# A helical minibinder against a fungal glycogen-binding domain protein

The surface covered by the binder combined short strands bearing aliphatic and aromatic side chains with more polar, partly acidic loops. It belonged to an AMP-activated protein kinase glycogen-binding domain-containing protein from Neocallimastigaceae.

Target sequence: MTKQQNKNLQPVLFRWKFGGKKVFLTGTFDNWQVSVPMMLDPEAPEEHIATLYLDRSKTHEFKFIVDGTWRLSADFETCDDHSGNFNNVLYPLPPQLLQHRFSHSKMNYAIPNRR

Starting design: MDPVEEFEDVFLELASEYLDDPEILAALAYAQYFFMVAKYYSKKSEEKRKKRDEKIELIVELLKSSKDKEEYIKQLKNVPEILE

The predicted pose of the binder on its target:
Amino acid sequence: MTKQQNKNLQPVLFRWKFGGKKVFLTGTFDNWQVSVPMMLDPEAPEEHIATLYLDRSKTHEFKFIVDGTWRLSADFETCDDHSGNFNNVLYPLPPQLLQHRFSHSKMNYAIPNRR
Amino acid sequence: MDPVEEFEDVFLELASEYLDDPEILAALAYAQYFFMVAKYYSKKSEEKRKKRDEKIELIVELLKSSKDKEEYIKQLKNVPEILE
């Protein structure tokens, strides 16, 4: 069972390109506890990044906290949070992509619409 | 084997054990960022790459020796200092 869950865990690179000094990432993966700091990309020093390993067979909803303000990224899809607000969302990867192992060590990440 | 690749394998095994823990998730994201920074600054020199790889091998050994969540988090948070 653990090996099956490990096959679905894939690196996801999150990027915030819309300004701010202190940026955090939070979502279903950290139970909305605002736990994930985002840090400046050395190759794009005005952009904040974080890499998480997420089960890409599941939907993940998230938001960014930019200098204490909750925000959505225009670079990711959005969905209704069932409380009258919206979240960013990553939908599950199709089965053929779930079997492909993306690798942080090779800078190869499983995020849609990112090249 | 590339030590960065070895760390990723160890990391994935440990991450699957603590998937729902926000503190572990944050520490892992932090460590992953500094591996990327170290790779970026070492890509132009084989000598720097070898030194980076030796430091990563040390980090892997420290993580494998960790006995509980608290020790694992402490080792992950030390990654930037070891890589510097």

This 84-residue minibinder met the target mainly through its first two helices. All structures and effects were computed, and none rests on a binding measurement. Each candidate was built on and compared with the best design so far, called the reference, and its changes were discarded unless it replaced that reference. Changes always refer to binder residues.

## L12Q and L25F

With L12Q and L25F, the predicted hold on the target was looser. In helix 1, Q12 traded leucine's packing on target Y53 for a hydrogen bond to the backbone of target L9. In helix 2, F25 kept target F29 and L52, exchanging D30 for V36 and L54. Binder E8 also lost contacts, so the cost had no single clear source.

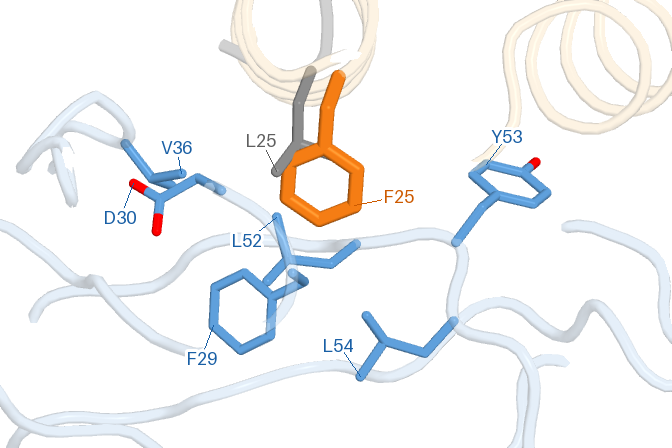
L25F near target F29, V36, L52 and L54, with the old side chain gray, the new one orange and target residues blue. The close-ups each come from a single predicted structure, whose polar contacts are dashed; the description keeps to bonds found in a majority of the models.

## L19M and A26I

L19M and A26I, placed in the reference, shifted predicted binding very unfavorably. Loop residue L19 had touched target L9, and A26 in helix 2 had rested against target S35. The candidate could not be placed reliably, though branched isoleucine may have crowded the alanine's site.

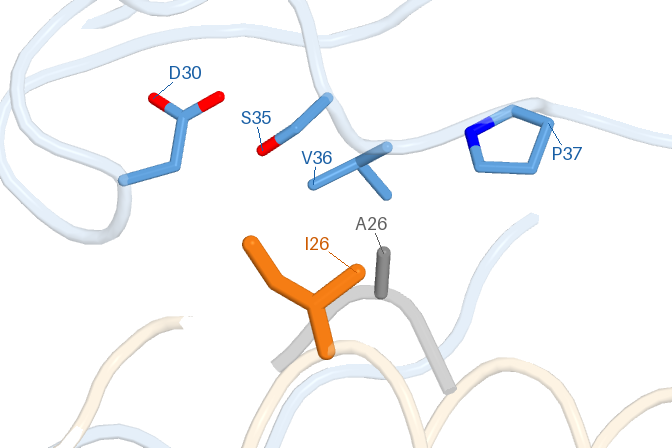
A26I beside target S35, V36 and P37.

## V37A and Y41W

As a result of V37A and Y41W, predicted affinity fell sharply. In helix 2, V37 had packed on target P42, which Y41 only grazed. No dependable complex emerged to distinguish lost valine packing from added tryptophan bulk.

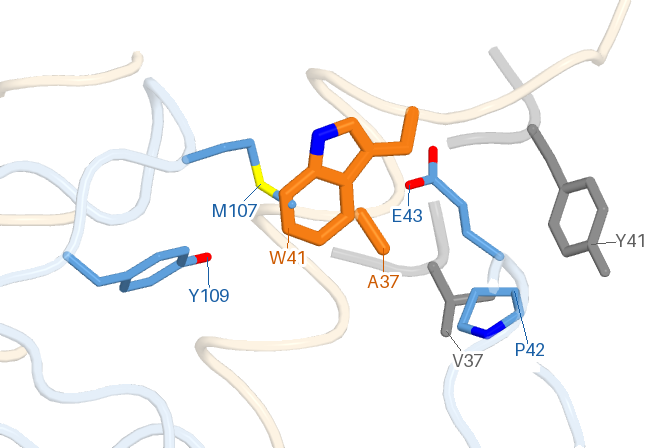
V37A and Y41W near target P42 and E43, overlaid on the reference pose.

## F11D

F11D, compared with the reference, was predicted to reduce affinity greatly. F11 in helix 1 had packed on target Y53. The new binding mode was uncertain, but a short, charged aspartate was probably a poor cover for that ring.

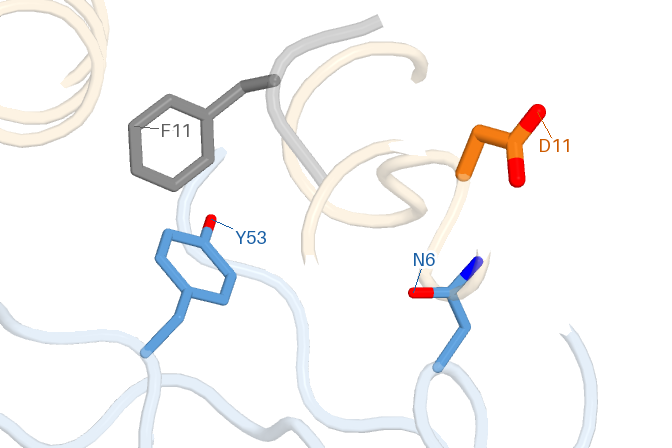
F11D near target N6 and Y53, overlaid on the reference pose.

## L25I

Predicted binding with L25I worsened. Leucine had reached target F29, D30 and L52, whereas isoleucine retained only D30, and binder E8 lost its contacts with target Y53. As the two side chains are isomers, shape apparently mattered beyond hydrophobicity.

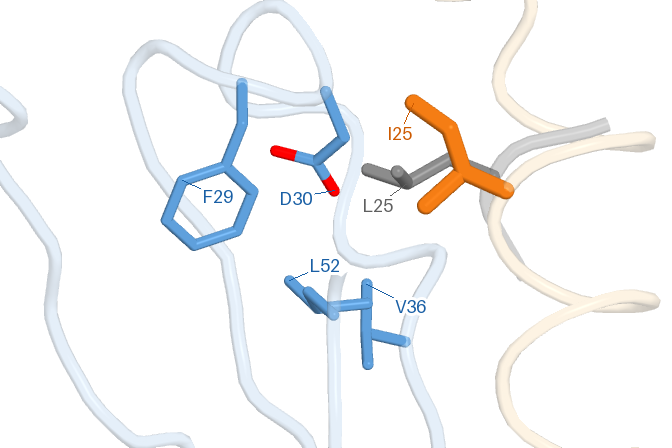
L25I among target F29, D30 and L52.

## L12E and A29K

With L12E and A29K, the modelled hold was much looser. L12 had packed on target Y53, while A29 in helix 2 lay just within reach of target V36, T51 and L52. The pose became unreliable, plausibly because charges now faced largely nonpolar surface.

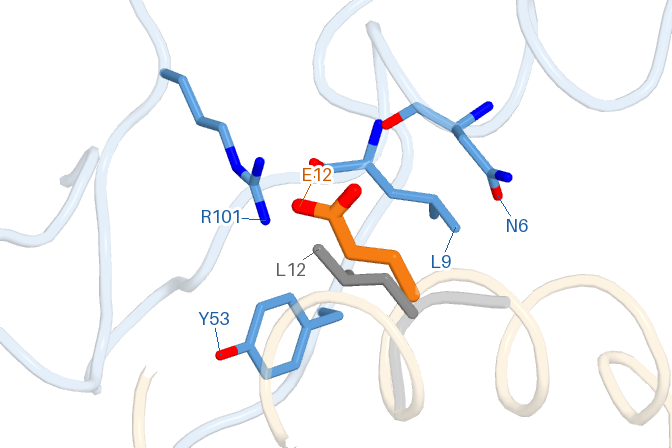
L12E near target L9, Y53 and R101, overlaid on the reference pose.

## P22K and K43T

P22K and K43T moved predicted binding strongly in the unfavorable direction. At opposite ends of helix 2, P22 had packed on target D30 and Q33, and K43 had formed a salt bridge with target E43. Threonine cannot supply that charge, but without a trustworthy pose neither change could be singled out.

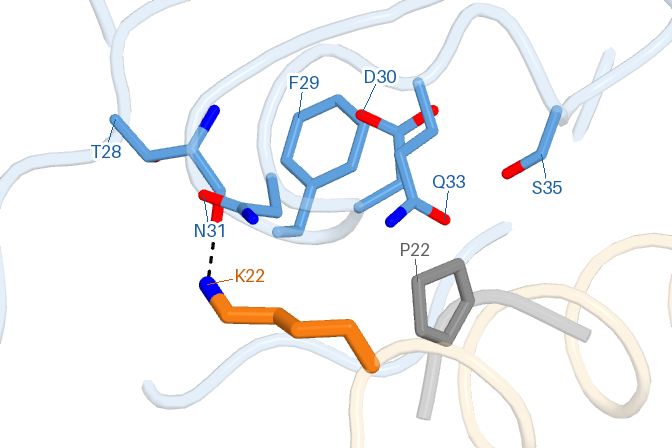
P22K near target D30 and Q33.

## E8F and P22W

Following E8F and P22W, expected affinity dropped steeply. E8 in helix 1 had hydrogen-bonded to target Y53, S103, S105 and the H104 backbone, while P22 had rested on the target's D30 loop. No convincing complex formed, perhaps because one or both aromatics were too bulky.

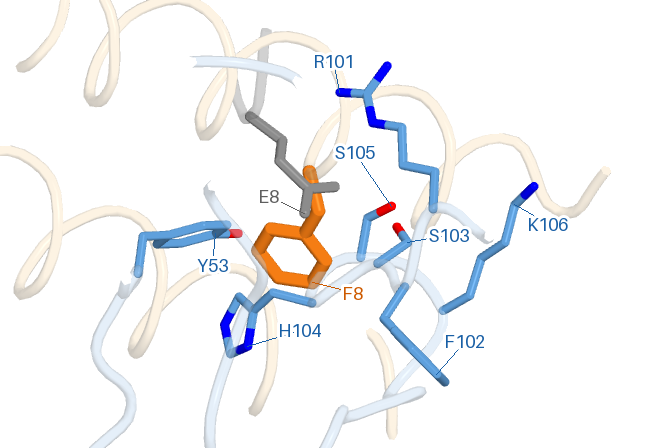
E8F near target Y53, S103, H104 and S105, overlaid on the reference pose.

## E5I and A26D

E5I and A26D were predicted to reduce affinity far below that of the reference. E5 in helix 1 had only brushed target S105 and K106, whereas A26 sat against target S35. That closer contact made aspartate the likelier cause, although the candidate's placement was too uncertain to tell.

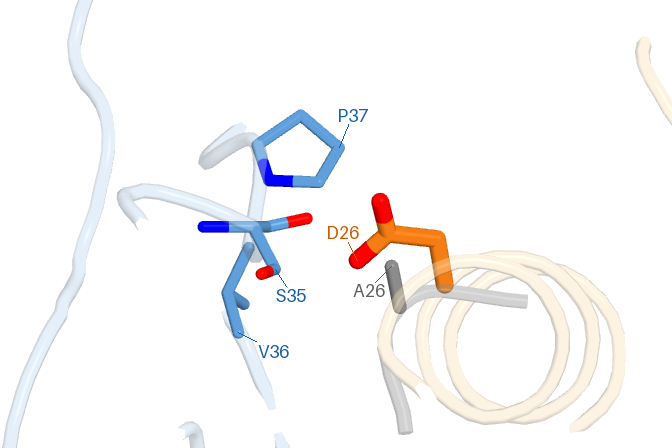
A26D beside target S35, V36 and P37, overlaid on the reference pose.

## L25Y and Y33L

Predicted binding with L25Y and Y33L worsened markedly, and the pose was unresolved. Tyrosine added bulk where L25 had met target F29 and L52. Y33 in helix 2 had packed on target M39 and I49 and hydrogen-bonded to the L40 backbone, a bond that leucine's side chain cannot make.

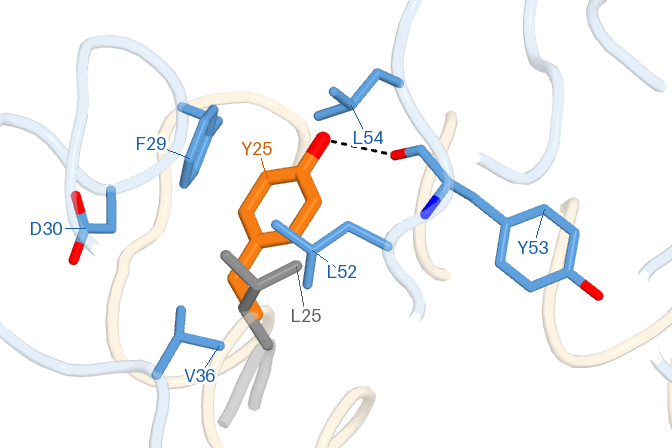
L25Y among target F29, V36, L52 and L54.

## L19G and Q32A

With L19G and Q32A, the predicted hold was much tighter, and this candidate became the reference. G19 gave up the contact with target L9. Q32 in helix 2 had packed on target T51, Y53 and H104, with hydrogen bonds to Y53 and H104, whereas A32 merely skimmed Y53. Binder M36 gained target P42, while binder E8 lost target Y53. Smaller side chains may have let the helices settle better, but the changes were not tested separately.

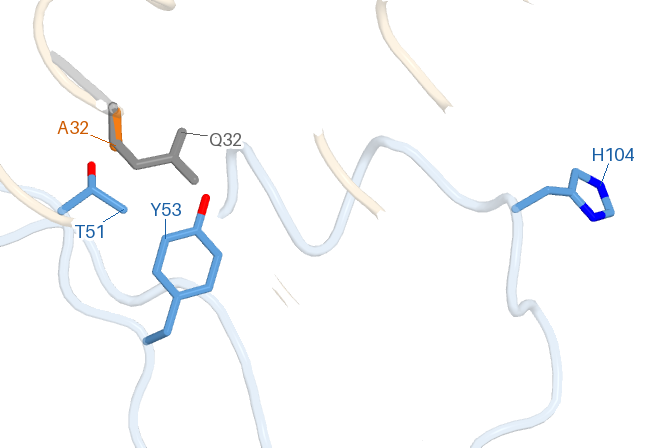
Q32A near target T51, Y53 and H104.

## L25H and A26E

L25H and A26E, introduced into the reference, shifted computed binding very unfavorably. H25 packed on target F29 and hydrogen-bonded to its backbone, but lost target L52. E26 still touched target S35. The new bond apparently could not offset the lost packing, the added charge, or both.

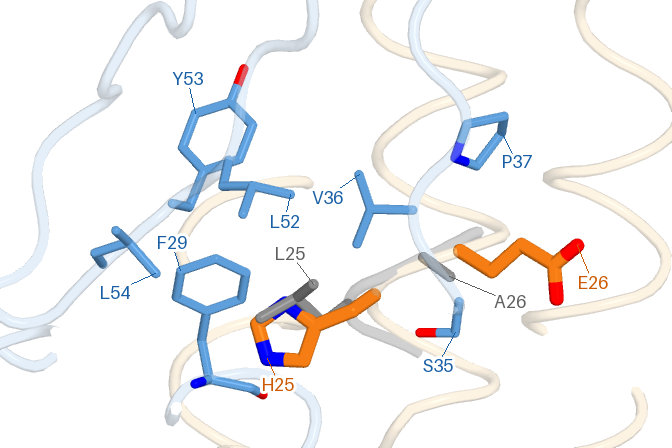
L25H and A26E near target F29, S35 and L52.

## M36R

As a result of M36R, predicted affinity decreased greatly. M36 in helix 2 had packed on target P42 and I49. Arginine kept I49 and formed a salt bridge with target D41, but lost P42 and approached the like charge of target R15. The site seemed to prefer an uncharged side chain.

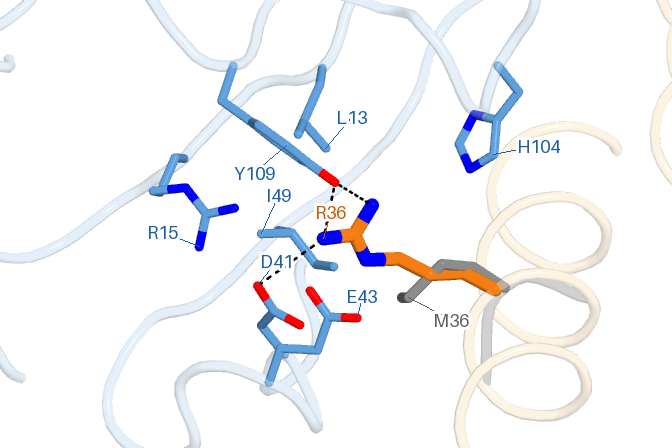
M36R near target R15, D41 and I49.

## A26K

A26K, compared with the reference, was predicted to reduce affinity. Lysine touched target S35 as alanine had, and binder Y30 gained target M39, so the contacts did not explain the decline. Together with the other changes here, it suggested a preference for a small residue.

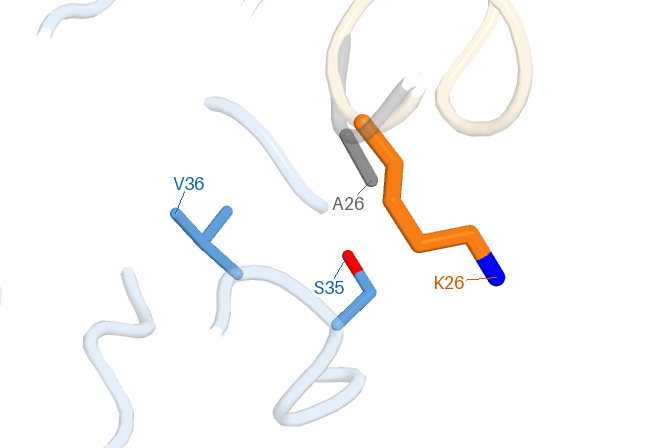
A26K beside target S35 and V36.

## F11V and S16A

Modelled binding with F11V and S16A worsened severely, leaving no credible pose. Valine may have been too short to replace F11 on target Y53. Alanine also removed the hydroxyl of S16, a helix 1 residue that had hydrogen-bonded to the backbone of target N6.

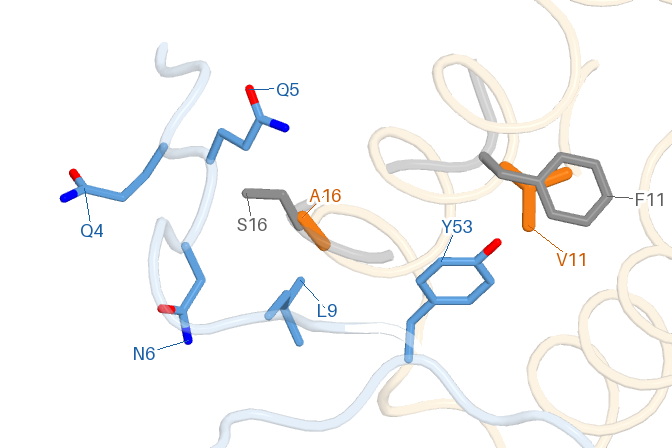
F11V and S16A near target N6, L9 and Y53.

## F34W

With F34W, the predicted hold was tighter, and the change was carried into the reference. F34 in helix 2 had packed on target M39, yet W34 made no persistent target contact. Binder S16 gained packing on target Q5 and N6, so any benefit was probably indirect.

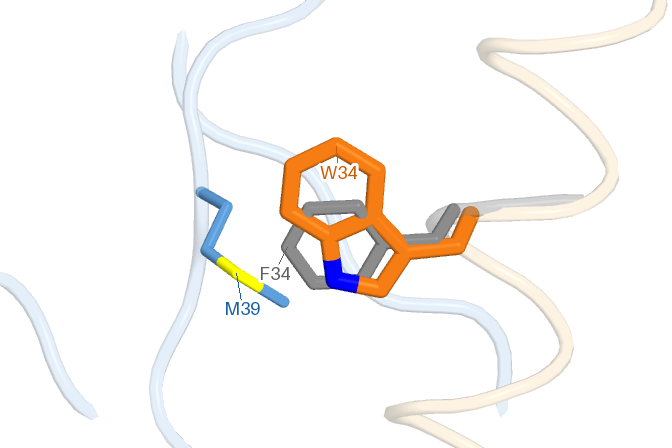
F34W near target M39.

## G19E and M36R

G19E and M36R, placed in the reference, shifted predicted binding unfavorably. G19 had made no lasting target contact, whereas E19 brought a negative charge close to target D55. R36 lost methionine's packing on target I49 and found no stable partner. Either repulsion or lost packing could have been responsible.

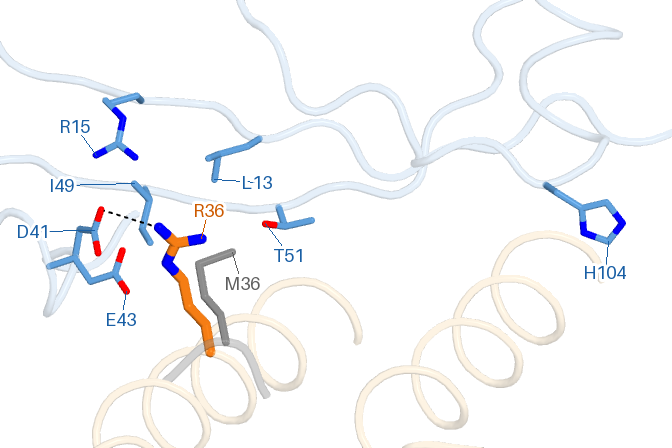
M36R near target R15, D41 and I49.

## L12P

As a result of L12P, expected affinity fell sharply, and the binder could not be positioned with confidence. L12 had packed on target Q5, L9 and Y53. Proline lacks both leucine's reach and a backbone hydrogen-bond donor, so it probably distorted helix 1 as well.

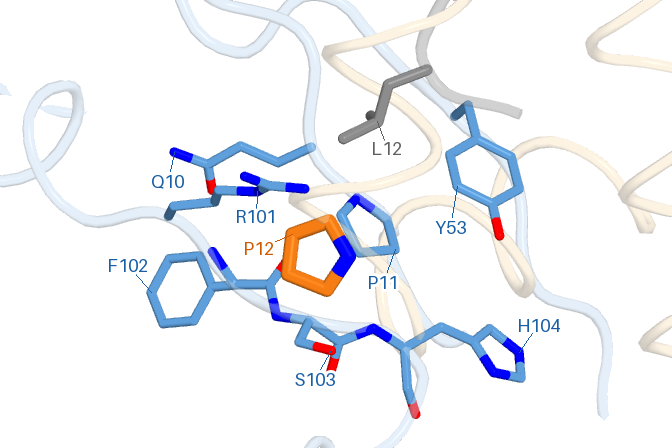
L12P near target P11 and Y53, overlaid on the reference pose.

## E8Q and F11L

E8Q and F11L were predicted to enhance affinity over the reference, and both were kept. Q8 relinquished glutamate's contacts with target S103 and H104, while L11 still packed on target Y53, which evidently did not require an aromatic partner. Binder Y41 gained target P42, although binder S16 and M36 lost packing on target N6 and I49, respectively. The contacts did not reveal which change helped.

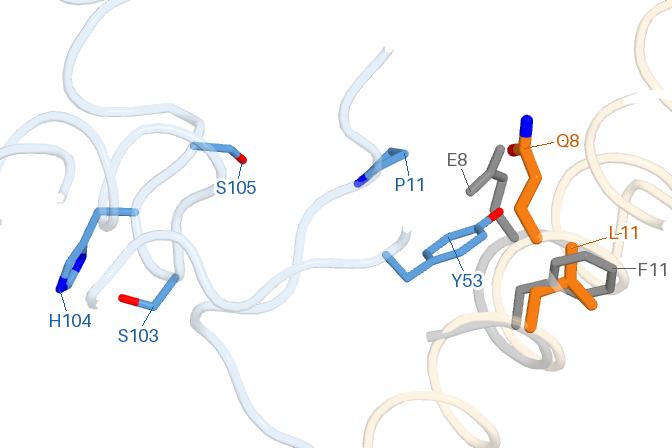
E8Q and F11L near target Y53, S103 and H104.

## The resulting design

The best design overall carried E8Q, F11L, L19G, Q32A and F34W. It had a confidently modelled interface and was predicted to bind far better than the starting design.

Final sequence: MDPVEEFQDVLLELASEYGDDPEILAALAYAAYWFMVAKYYSKKSEEKRKKRDEKIELIVELLKSSKDKEEYIKQLKNVPEILE

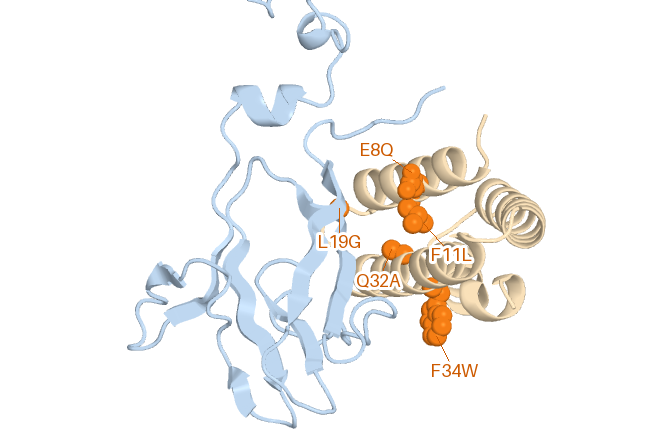
The final complex, with the target pale blue, the binder pale orange and side chains differing from the start as orange spheres.

## What the predictions favored on this surface

The predictions favored nonpolar cover for target Y53, supplied by binder L11, L12, A15 and L28. Position 11 accepted phenylalanine or leucine, and position 12 did best as leucine. Against target F29 and L52, leucine at binder position 25 outperformed every alternative tried, and beside target S35, so did alanine at position 26.

Further along helix 2, binder Y33 packed on target M39, L40 and I49, and binder M36, V37, Y40 and Y41 gathered around target P42. Binder S16 hydrogen-bonded to target N6, binder P22 rested on target D30, and binder K43 paired with target E43. Apart from M36, those positions that were altered were only tested alongside another change, so their individual importance remained uncertain.

The predictions argued against proline at binder position 12, charge at positions 11, 26 and 36, and probably acid near target D55. Extra polar contacts were no guarantee of improvement: the largest predicted gain came with small residues at binder positions 19 and 32, despite the hydrogen bonds that were given up.